Researcher: The site on small ribosomal subunit protein eS17 from Thermofilaceae mixes nonpolar side chains with charged ones, across helices and a loop. A binder has to cover the greasy parts without stranding a charge away from water. How does a helical minibinder of 89 residues manage that?

The target sequence is: MGNVRTKLVKRTAKMLIEKFGDSFTTDFEYNKQKVAELIDVPSKKLRNLIAGYATRQVKRKKIIEAQISLRQEIPTTDEEEYIRQIEGV

The starting binder is: SMTLKEVAEQQSREITALLLEAMAKYGADPELVADMIRFAYSMGMKPAEKLSGPAGAGLSEEQKREEIRELFRLMARQFIELIEEGAND

A model of the two together, with the target as the first chain:
Amino acid sequence: MGNVRTKLVKRTAKMLIEKFGDSFTTDFEYNKQKVAELIDVPSKKLRNLIAGYATRQVKRKKIIEAQISLRQEIPTTDEEEYIRQIEGV
Amino acid sequence: SMTLKEVAEQQSREITALLLEAMAKYGADPELVADMIRFAYSMGMKPAEKLSGPAGAGLSEEQKREEIRELFRLMARQFIELIEEGAND
């Protein structure tokens, strides 16, 4: 019987980010308050765990988005084969 | 037609029945399932309040109802899978 409460914490944080992601930031103290506003959490320990996981996920998402944005600015110079690749399955 | 609060309350009753059924079938910890029920209720009721105000201004009433139903489908999938995983650990 694995650590089911740890898994509950992770899944709850993922759902909050998926549904309310624009309400979460990279600031842990802010996110603690947001978790308490969004769900009825039975203990402060559980709220802090959910907020901690949510904070880490927001930080990762922002790093990934920054990397994607940088790479997407380059390929327009190779557009002569772009159309052919879409059609050339 | 149903108000957003009524949709969330109906969905909360349905997910509660599903979670209790899964608990009985797989032998999940009653305290864990009680937390799941509480989380589902508060996570569904908060968006129902929010969409009734300015955050919902760009959506039709049926789109708002569907947002709430989609959230509950997501919660049901995640929580029931967690109960099932606990039984297999």

Modeller: That depends on the individual side chains. All structures and binding effects here are computed, not measured, and reflect how a structure prediction model rates the interface.

Researcher: Binder Arg38 lies against target Asp40 and forms a salt bridge with it. What does Arg38Ser do?

Modeller: Predicted affinity decreases, so the starting design remains the current lead. The model cannot place this variant reliably, leaving no contacts to interpret. Losing the charge pair is a plausible cause, since serine is short and neutral.

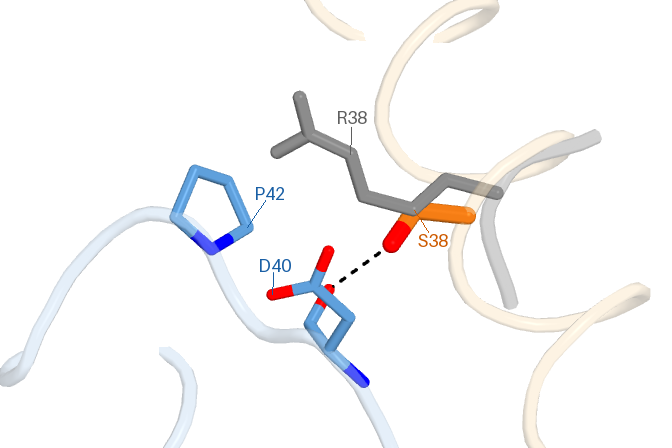
Arg38Ser is shown near target Asp40 and Pro42, with the old side chain gray, the new one orange and target residues blue. Dashes in these pictures mark polar contacts in a single prediction; a bond that most other predictions lack is treated as absent in the text.

Researcher: Binder Lys46 touches target Glu37 and Leu38, hydrogen bonding to the Glu37 backbone. What about Lys46Ala?

Modeller: This variant is predicted to bind far more tightly and becomes the current lead. Ala46 rests against target Phe20, and binder Phe39 gains contact with target Ile39. A nonpolar group probably suits this neighborhood better than a charged one, even at the cost of a hydrogen bond.

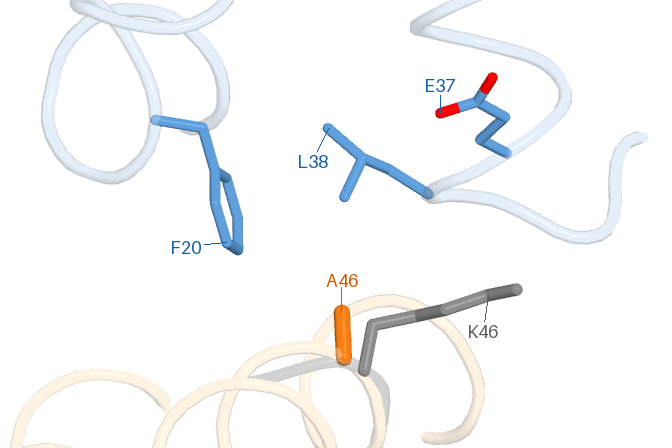
Lys46Ala is shown with target Phe20, Glu37 and Leu38.

Researcher: With Ala46 in place, binder Arg38 touches target Pro42 as well as pairing with Asp40. How does Arg38Gln fare?

Modeller: It ranks far lower, and its position on the target is uncertain. Glutamine is longer than serine but also neutral, so the two results suggest that arginine's charge matters here.

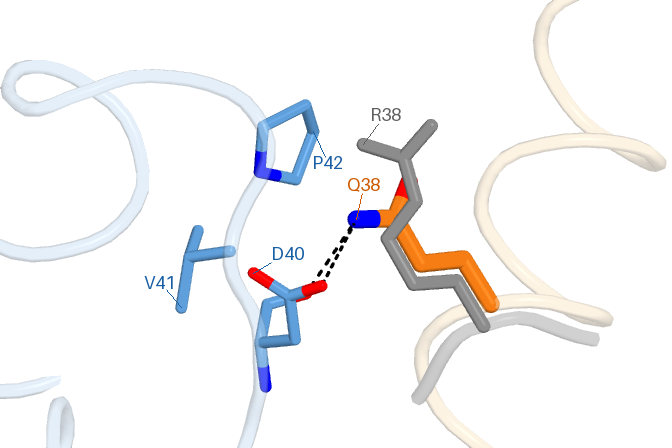
Arg38Gln appears beside target Asp40, Val41 and Pro42.

Researcher: On the binder's third helix, Leu74 contacts target Met15 and Lys19. What follows from Leu74Arg?

Modeller: The predicted effect is negative. Arginine keeps the Met15 contact and forms a salt bridge with target Glu18, but leaves Lys19, while binder Phe39 loses target Ile39. An exposed charge pair may earn too little to repay that lost packing.

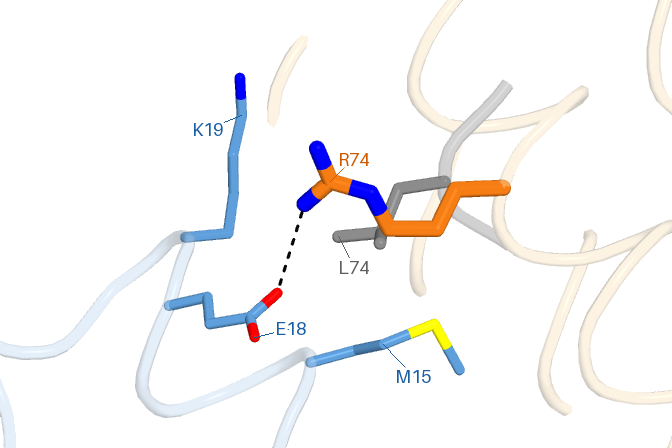
Leu74Arg is drawn with target Met15, Glu18 and Lys19.

Researcher: Binder Phe79 sits against target Leu8 and Met15. And Phe79Trp?

Modeller: The variant is less likely to bind, by the model. Tryptophan touches the same residues, so the contacts do not explain the drop. Its larger ring may fit the space less comfortably.

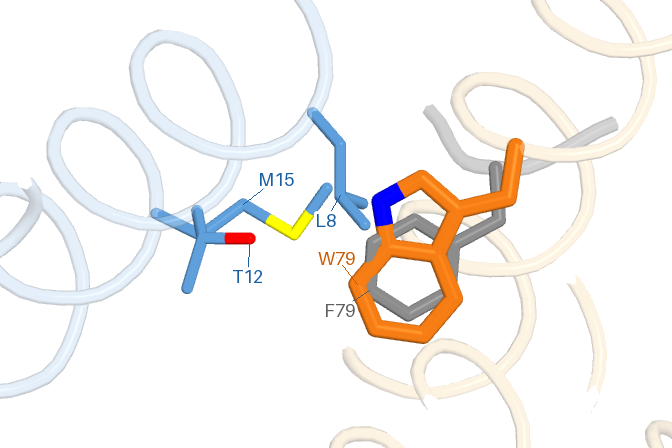
Phe79Trp is shown among target Leu8, Thr12 and Met15.

Researcher: Binder Met43 touches target Leu16, and its backbone hydrogen bonds to that of target Leu38. What happens with Met43Tyr?

Modeller: Predicted affinity decreases sharply. Tyrosine contacts target Leu16 and Ile39, but the backbone hydrogen bond disappears. Binder Phe39 also loses target Ile39, and binder Ala46 loses target Phe20. A rigid ring seems to unsettle its neighbors where flexible methionine can adapt.

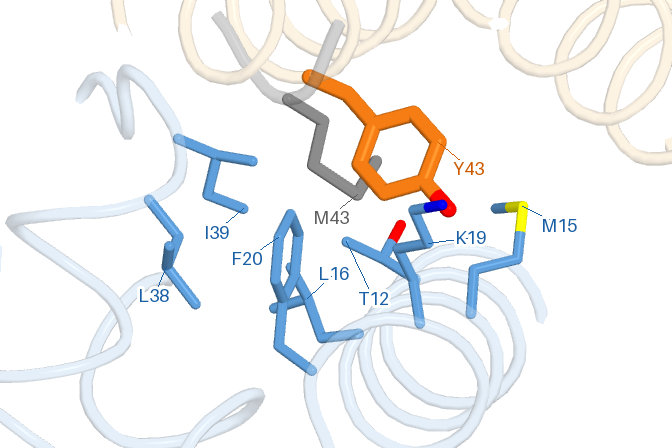
Met43Tyr appears with nearby target residues, including Leu16, Phe20, Leu38 and Ile39.

Researcher: Binder Phe39 reaches target Leu8, Thr12, Ile39, Val41, Pro42, Leu46 and Ile50. How does Phe39Ile compare?

Modeller: It ranks higher and joins Ala46 in the current lead. The isoleucine touches only target Leu8 and Val41. Meanwhile, binder Asp35 gains target Pro42 and binder Met43 gains target Met15, though binder Arg38 loses its packing against target Asp40. The smaller side chain may let the surrounding helix settle better, which would outweigh its own reduced reach.

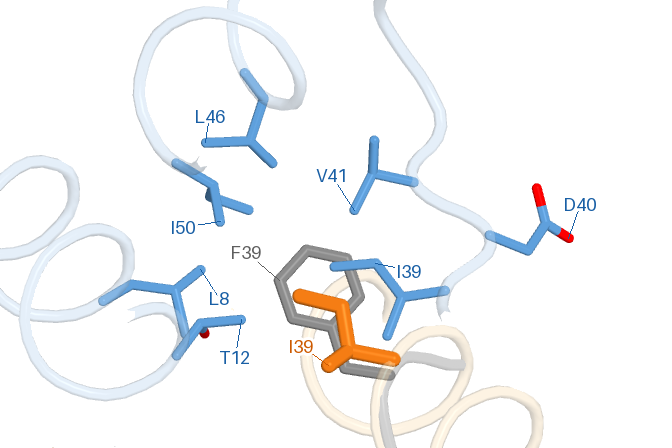
Phe39Ile is drawn amid target residues including Leu8, Thr12, Val41, Leu46 and Ile50.

Researcher: In this new background, binder Phe79 still meets target Leu8 and Met15. What does Phe79Trp do here?

Modeller: It is again predicted to bind more weakly. The ring keeps the same partners, while binder Leu32 trades target Leu8 for Arg5 and binder Leu82 loses target Val4. Those shifts are consistent with the extra bulk disturbing nearby packing.

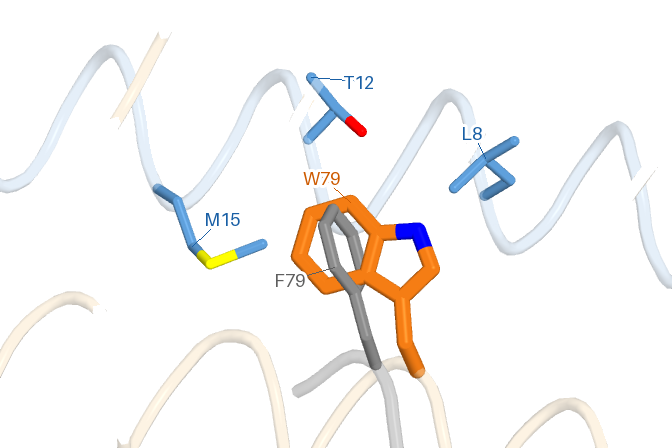
Phe79Trp appears beside target Leu8, Thr12 and Met15.

Researcher: Binder Gln78 hydrogen bonds to target Arg11 through both side chain and backbone, and lies against Arg11 and Met15. What about Gln78Asp?

Modeller: The predicted effect is strongly negative. Aspartate forms a salt bridge with Arg11, but those hydrogen bonds and the Met15 contact vanish. Binder Leu32 and Leu82 also lose target Leu8 and Val4, respectively. Glutamine's reach and hydrogen bonding appear to be worth more than a complementary charge.

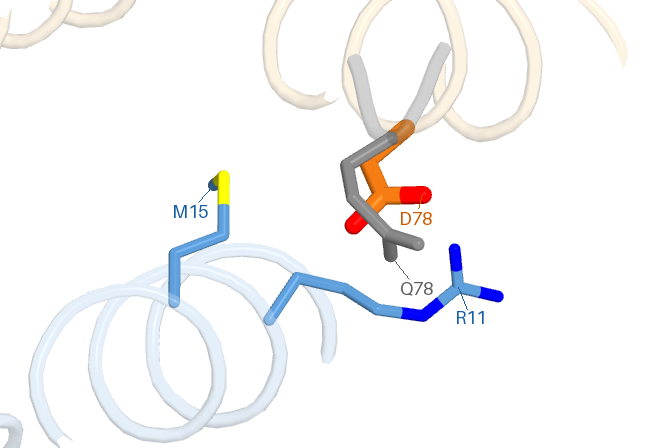
Gln78Asp is shown with target Arg11 and Met15.

Researcher: Binder Ile39 contacts target Leu8 and Val41. How does the model treat its isomer, in Ile39Leu?

Modeller: That variant ranks far lower. Leucine keeps both partners and adds target Pro42, and binder Met43 gains target Thr12. However, binder Leu32 parts from target Leu8, and binder Leu82 from target Val4. The contacts hardly account for so large a drop, but isoleucine's branching close to the backbone may provide a shape that leucine cannot.

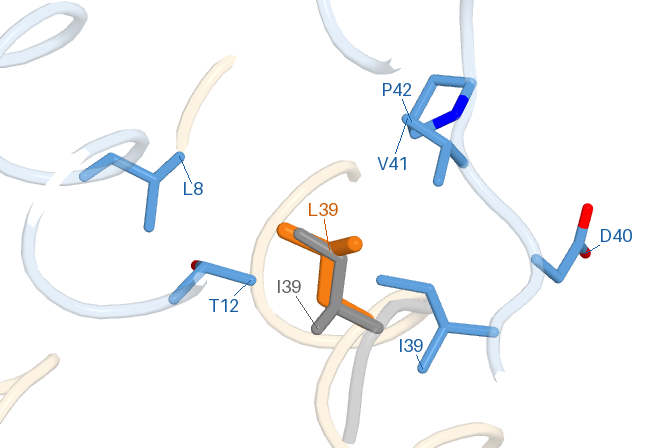
Ile39Leu is drawn with target residues including Leu8, Thr12, Val41 and Pro42.

Researcher: Asp89, at the binder's C terminus, has no stable contact with the target in the current lead. Does Asp89Glu matter?

Modeller: Predicted affinity is about the same, so Asp89 stays. Glutamate only grazes target Asn3 and Lys7. Binder Arg38 regains packing against target Asp40, while binder Ile39 loses target Val41. The chain end is probably too mobile to contribute much.

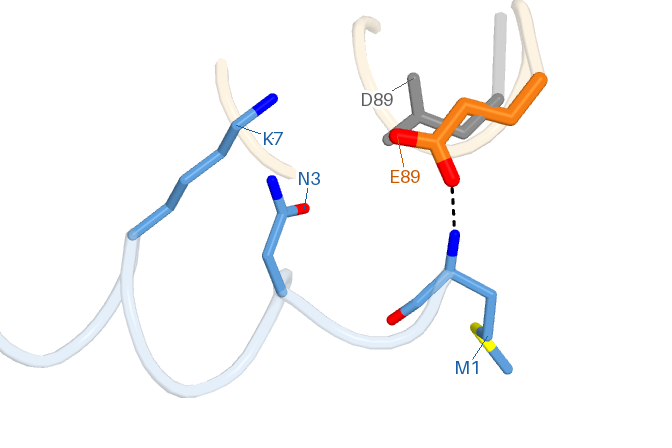
Asp89Glu appears near target Met1, Asn3 and Lys7.

Researcher: Binder Ala46 rests against target Phe20. What is the effect of Ala46Leu?

Modeller: It ranks about level with the current lead, which keeps alanine. Leucine touches target Leu38 as well as Phe20. There seems to be room for a larger nonpolar group, but no clear reward for it.

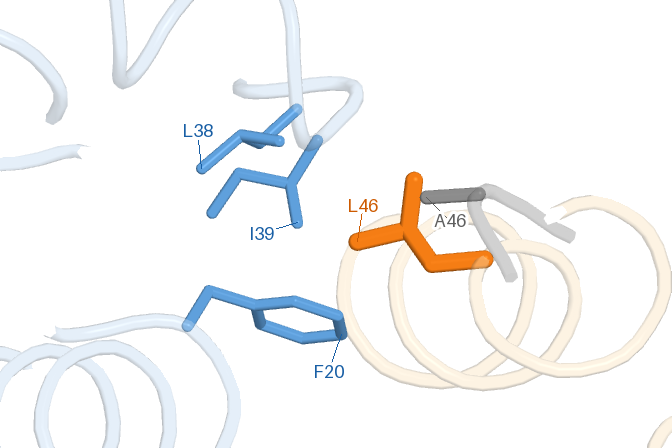
Ala46Leu is shown beside target Phe20, Leu38 and Ile39.

Researcher: And Ala46Lys, which swaps that same alanine beside target Phe20 for the starting residue?

Modeller: Predicted affinity decreases. Lysine returns to target Glu37 and Leu38, restoring the hydrogen bond to the Glu37 backbone and abandoning Phe20. Since leucine is tolerated, the likely trouble is the charge or the missing Phe20 contact, more than size.

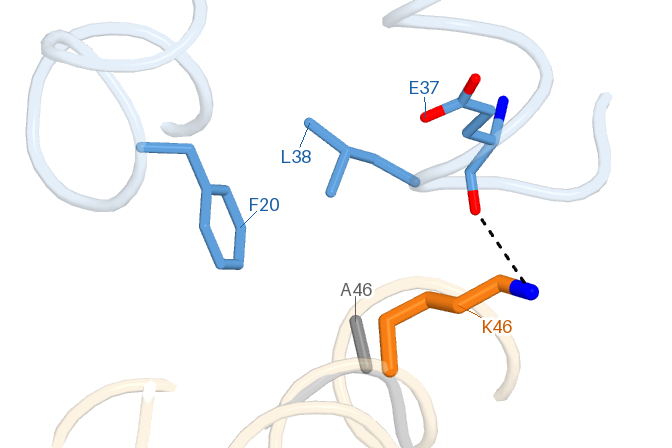
Ala46Lys is drawn with target Phe20, Glu37 and Leu38.

Researcher: Ile39Asn puts an amide where the binder's isoleucine meets target Leu8 and Val41. What is the prediction?

Modeller: The variant is far less likely to bind, by the model, and no dependable bound arrangement emerges. Presumably the amide would give up water without finding hydrogen bond partners among those nonpolar side chains.

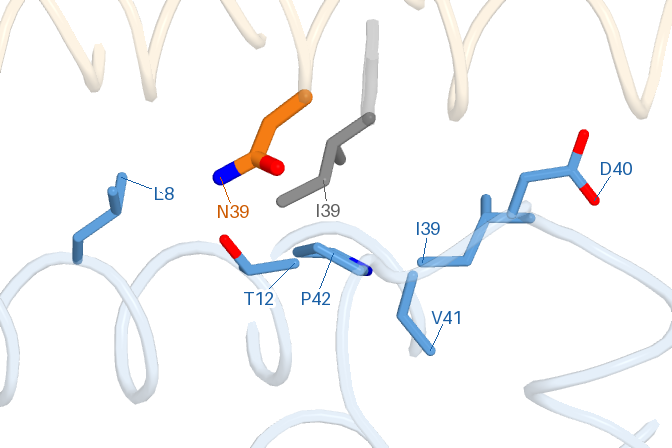
Ile39Asn appears among target residues including Leu8, Thr12, Ile39 and Val41.

Researcher: Binder Leu71 lies along target Lys19. How does Leu71Glu fare?

Modeller: It is predicted to bind much more weakly. Glutamate keeps that contact and adds a salt bridge to Lys19, while binder Leu32 and Asp35 gain target Arg5 and Leu46, respectively. But binder Leu74 and Gln78 both lose target Met15, and binder Leu82 loses target Val4. Lysine has a long hydrocarbon stem, and leucine lying against it may seat this helix better than a charge pair does.

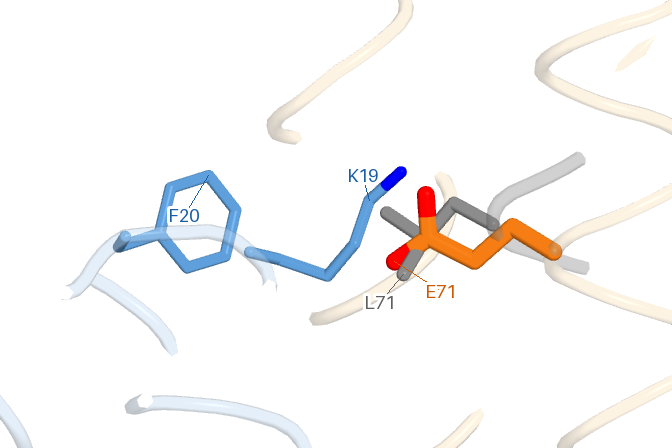
Leu71Glu is shown with target Lys19 and Phe20.

Researcher: Pro47, in the binder's second helix, touches target Phe20. What does Pro47Leu do?

Modeller: Predicted affinity increases, and the replacement enters the current lead. Leucine still touches Phe20, binder Ala46 gains target Leu38, and binder Lys50 now meets Phe20 and hydrogen bonds to the backbone of target Lys19. Binder Leu32, Gln78 and Leu82 lose target Leu8, Met15 and Val4, respectively, so such losses are not always decisive. Proline cannot donate a helical hydrogen bond, and replacing it may let this stretch lie better against the target.

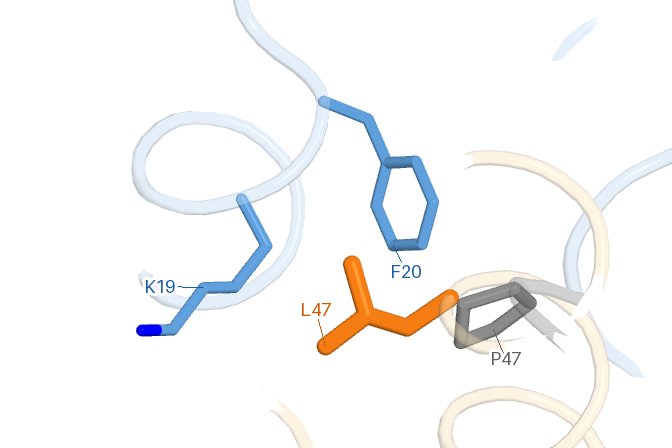
Pro47Leu appears beside target Lys19 and Phe20.

Researcher: Binder Leu74 now contacts only target Met15. How does Leu74Arg compare in this setting?

Modeller: The predicted effect is roughly neutral, and leucine stays. Arginine retains Met15 and pairs with target Glu18, but comes close to the positive charge of target Lys14. Binder Glu85 also loses its salt bridge with target Arg11. The gains and costs may cancel now that leucine has no Lys19 contact to surrender.

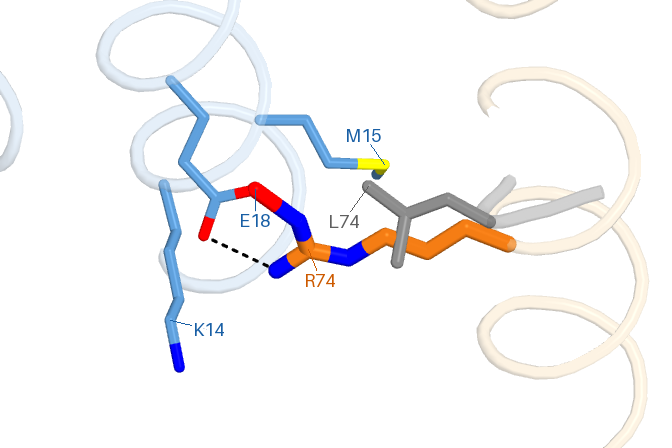
Leu74Arg is drawn with target Lys14, Met15 and Glu18.

Researcher: Binder Lys50 has a salt bridge with target Asp22, besides its contacts with Phe20 and the Lys19 backbone. What about Lys50Trp?

Modeller: Predicted affinity is essentially unchanged, so lysine is kept. Tryptophan lies against Phe20 but makes neither polar interaction. Aromatic packing may make up for them, or they may contribute little in the first place.

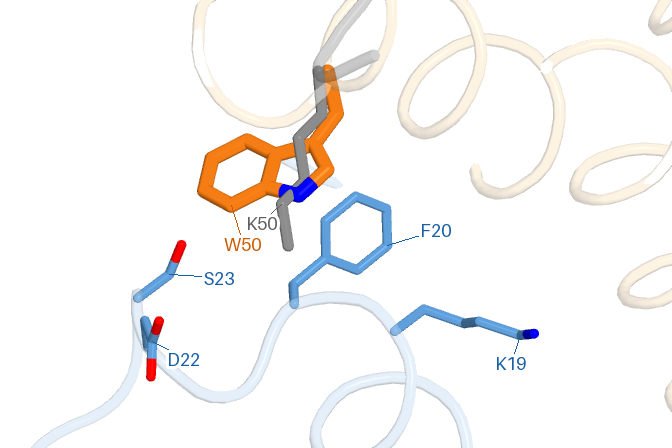
Lys50Trp is shown near target Lys19, Phe20, Asp22 and Ser23.

Researcher: Which design ranks highest overall?

Modeller: The one carrying Phe39Ile/Lys46Ala/Pro47Leu. It is predicted to bind far more tightly than the starting design, and the model is confident of its interface.

Its sequence is: SMTLKEVAEQQSREITALLLEAMAKYGADPELVADMIRIAYSMGMALAEKLSGPAGAGLSEEQKREEIRELFRLMARQFIELIEEGAND

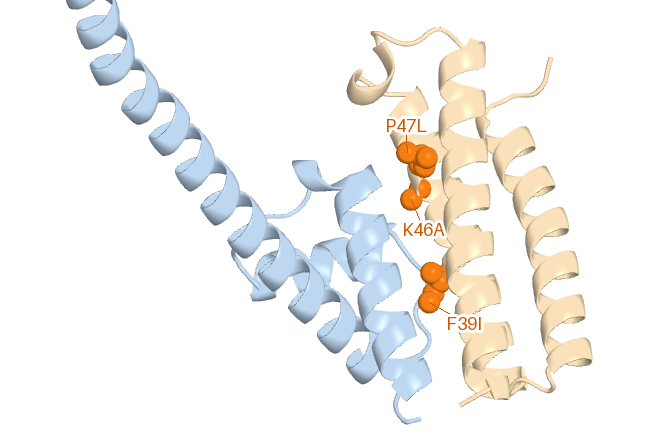
The whole final complex is shown with the target pale blue, the binder pale orange and the side chains that differ from the start as orange spheres.

Researcher: So what does this target want from a binder?

Modeller: The predictions favor two helices that cover its nonpolar surface and pair with the charges around it. On the binder's second helix, they prefer flexible Met43 against target Met15, Leu16 and Ile39, with alanine or leucine at 46 and leucine at 47 beside target Phe20. Binder position 39 does best with isoleucine, apparently for its shape, although it has no steady target contact in the final model. Binder position 38 favors a long, positive side chain facing target Asp40.

On the third helix, the predictions favor Leu71 along target Lys19, Gln78 hydrogen bonding to target Arg11, and Phe79 against target Leu8 and Met15. Binder Asp35, Glu67, Glu70, Glu81 and Glu85 pair with the target's lysines and arginines, though no variant tests them. Binder positions 50 and 89 tolerate the replacements tried.

The predictions argue against larger rings at binder positions 43 and 79, lysine at 46, leucine or asparagine at 39, and removing the charge at 38. They also give no reason to trade packing or hydrogen bonds for a new salt bridge, which costs heavily at 71 and 78 and at best breaks even at 74.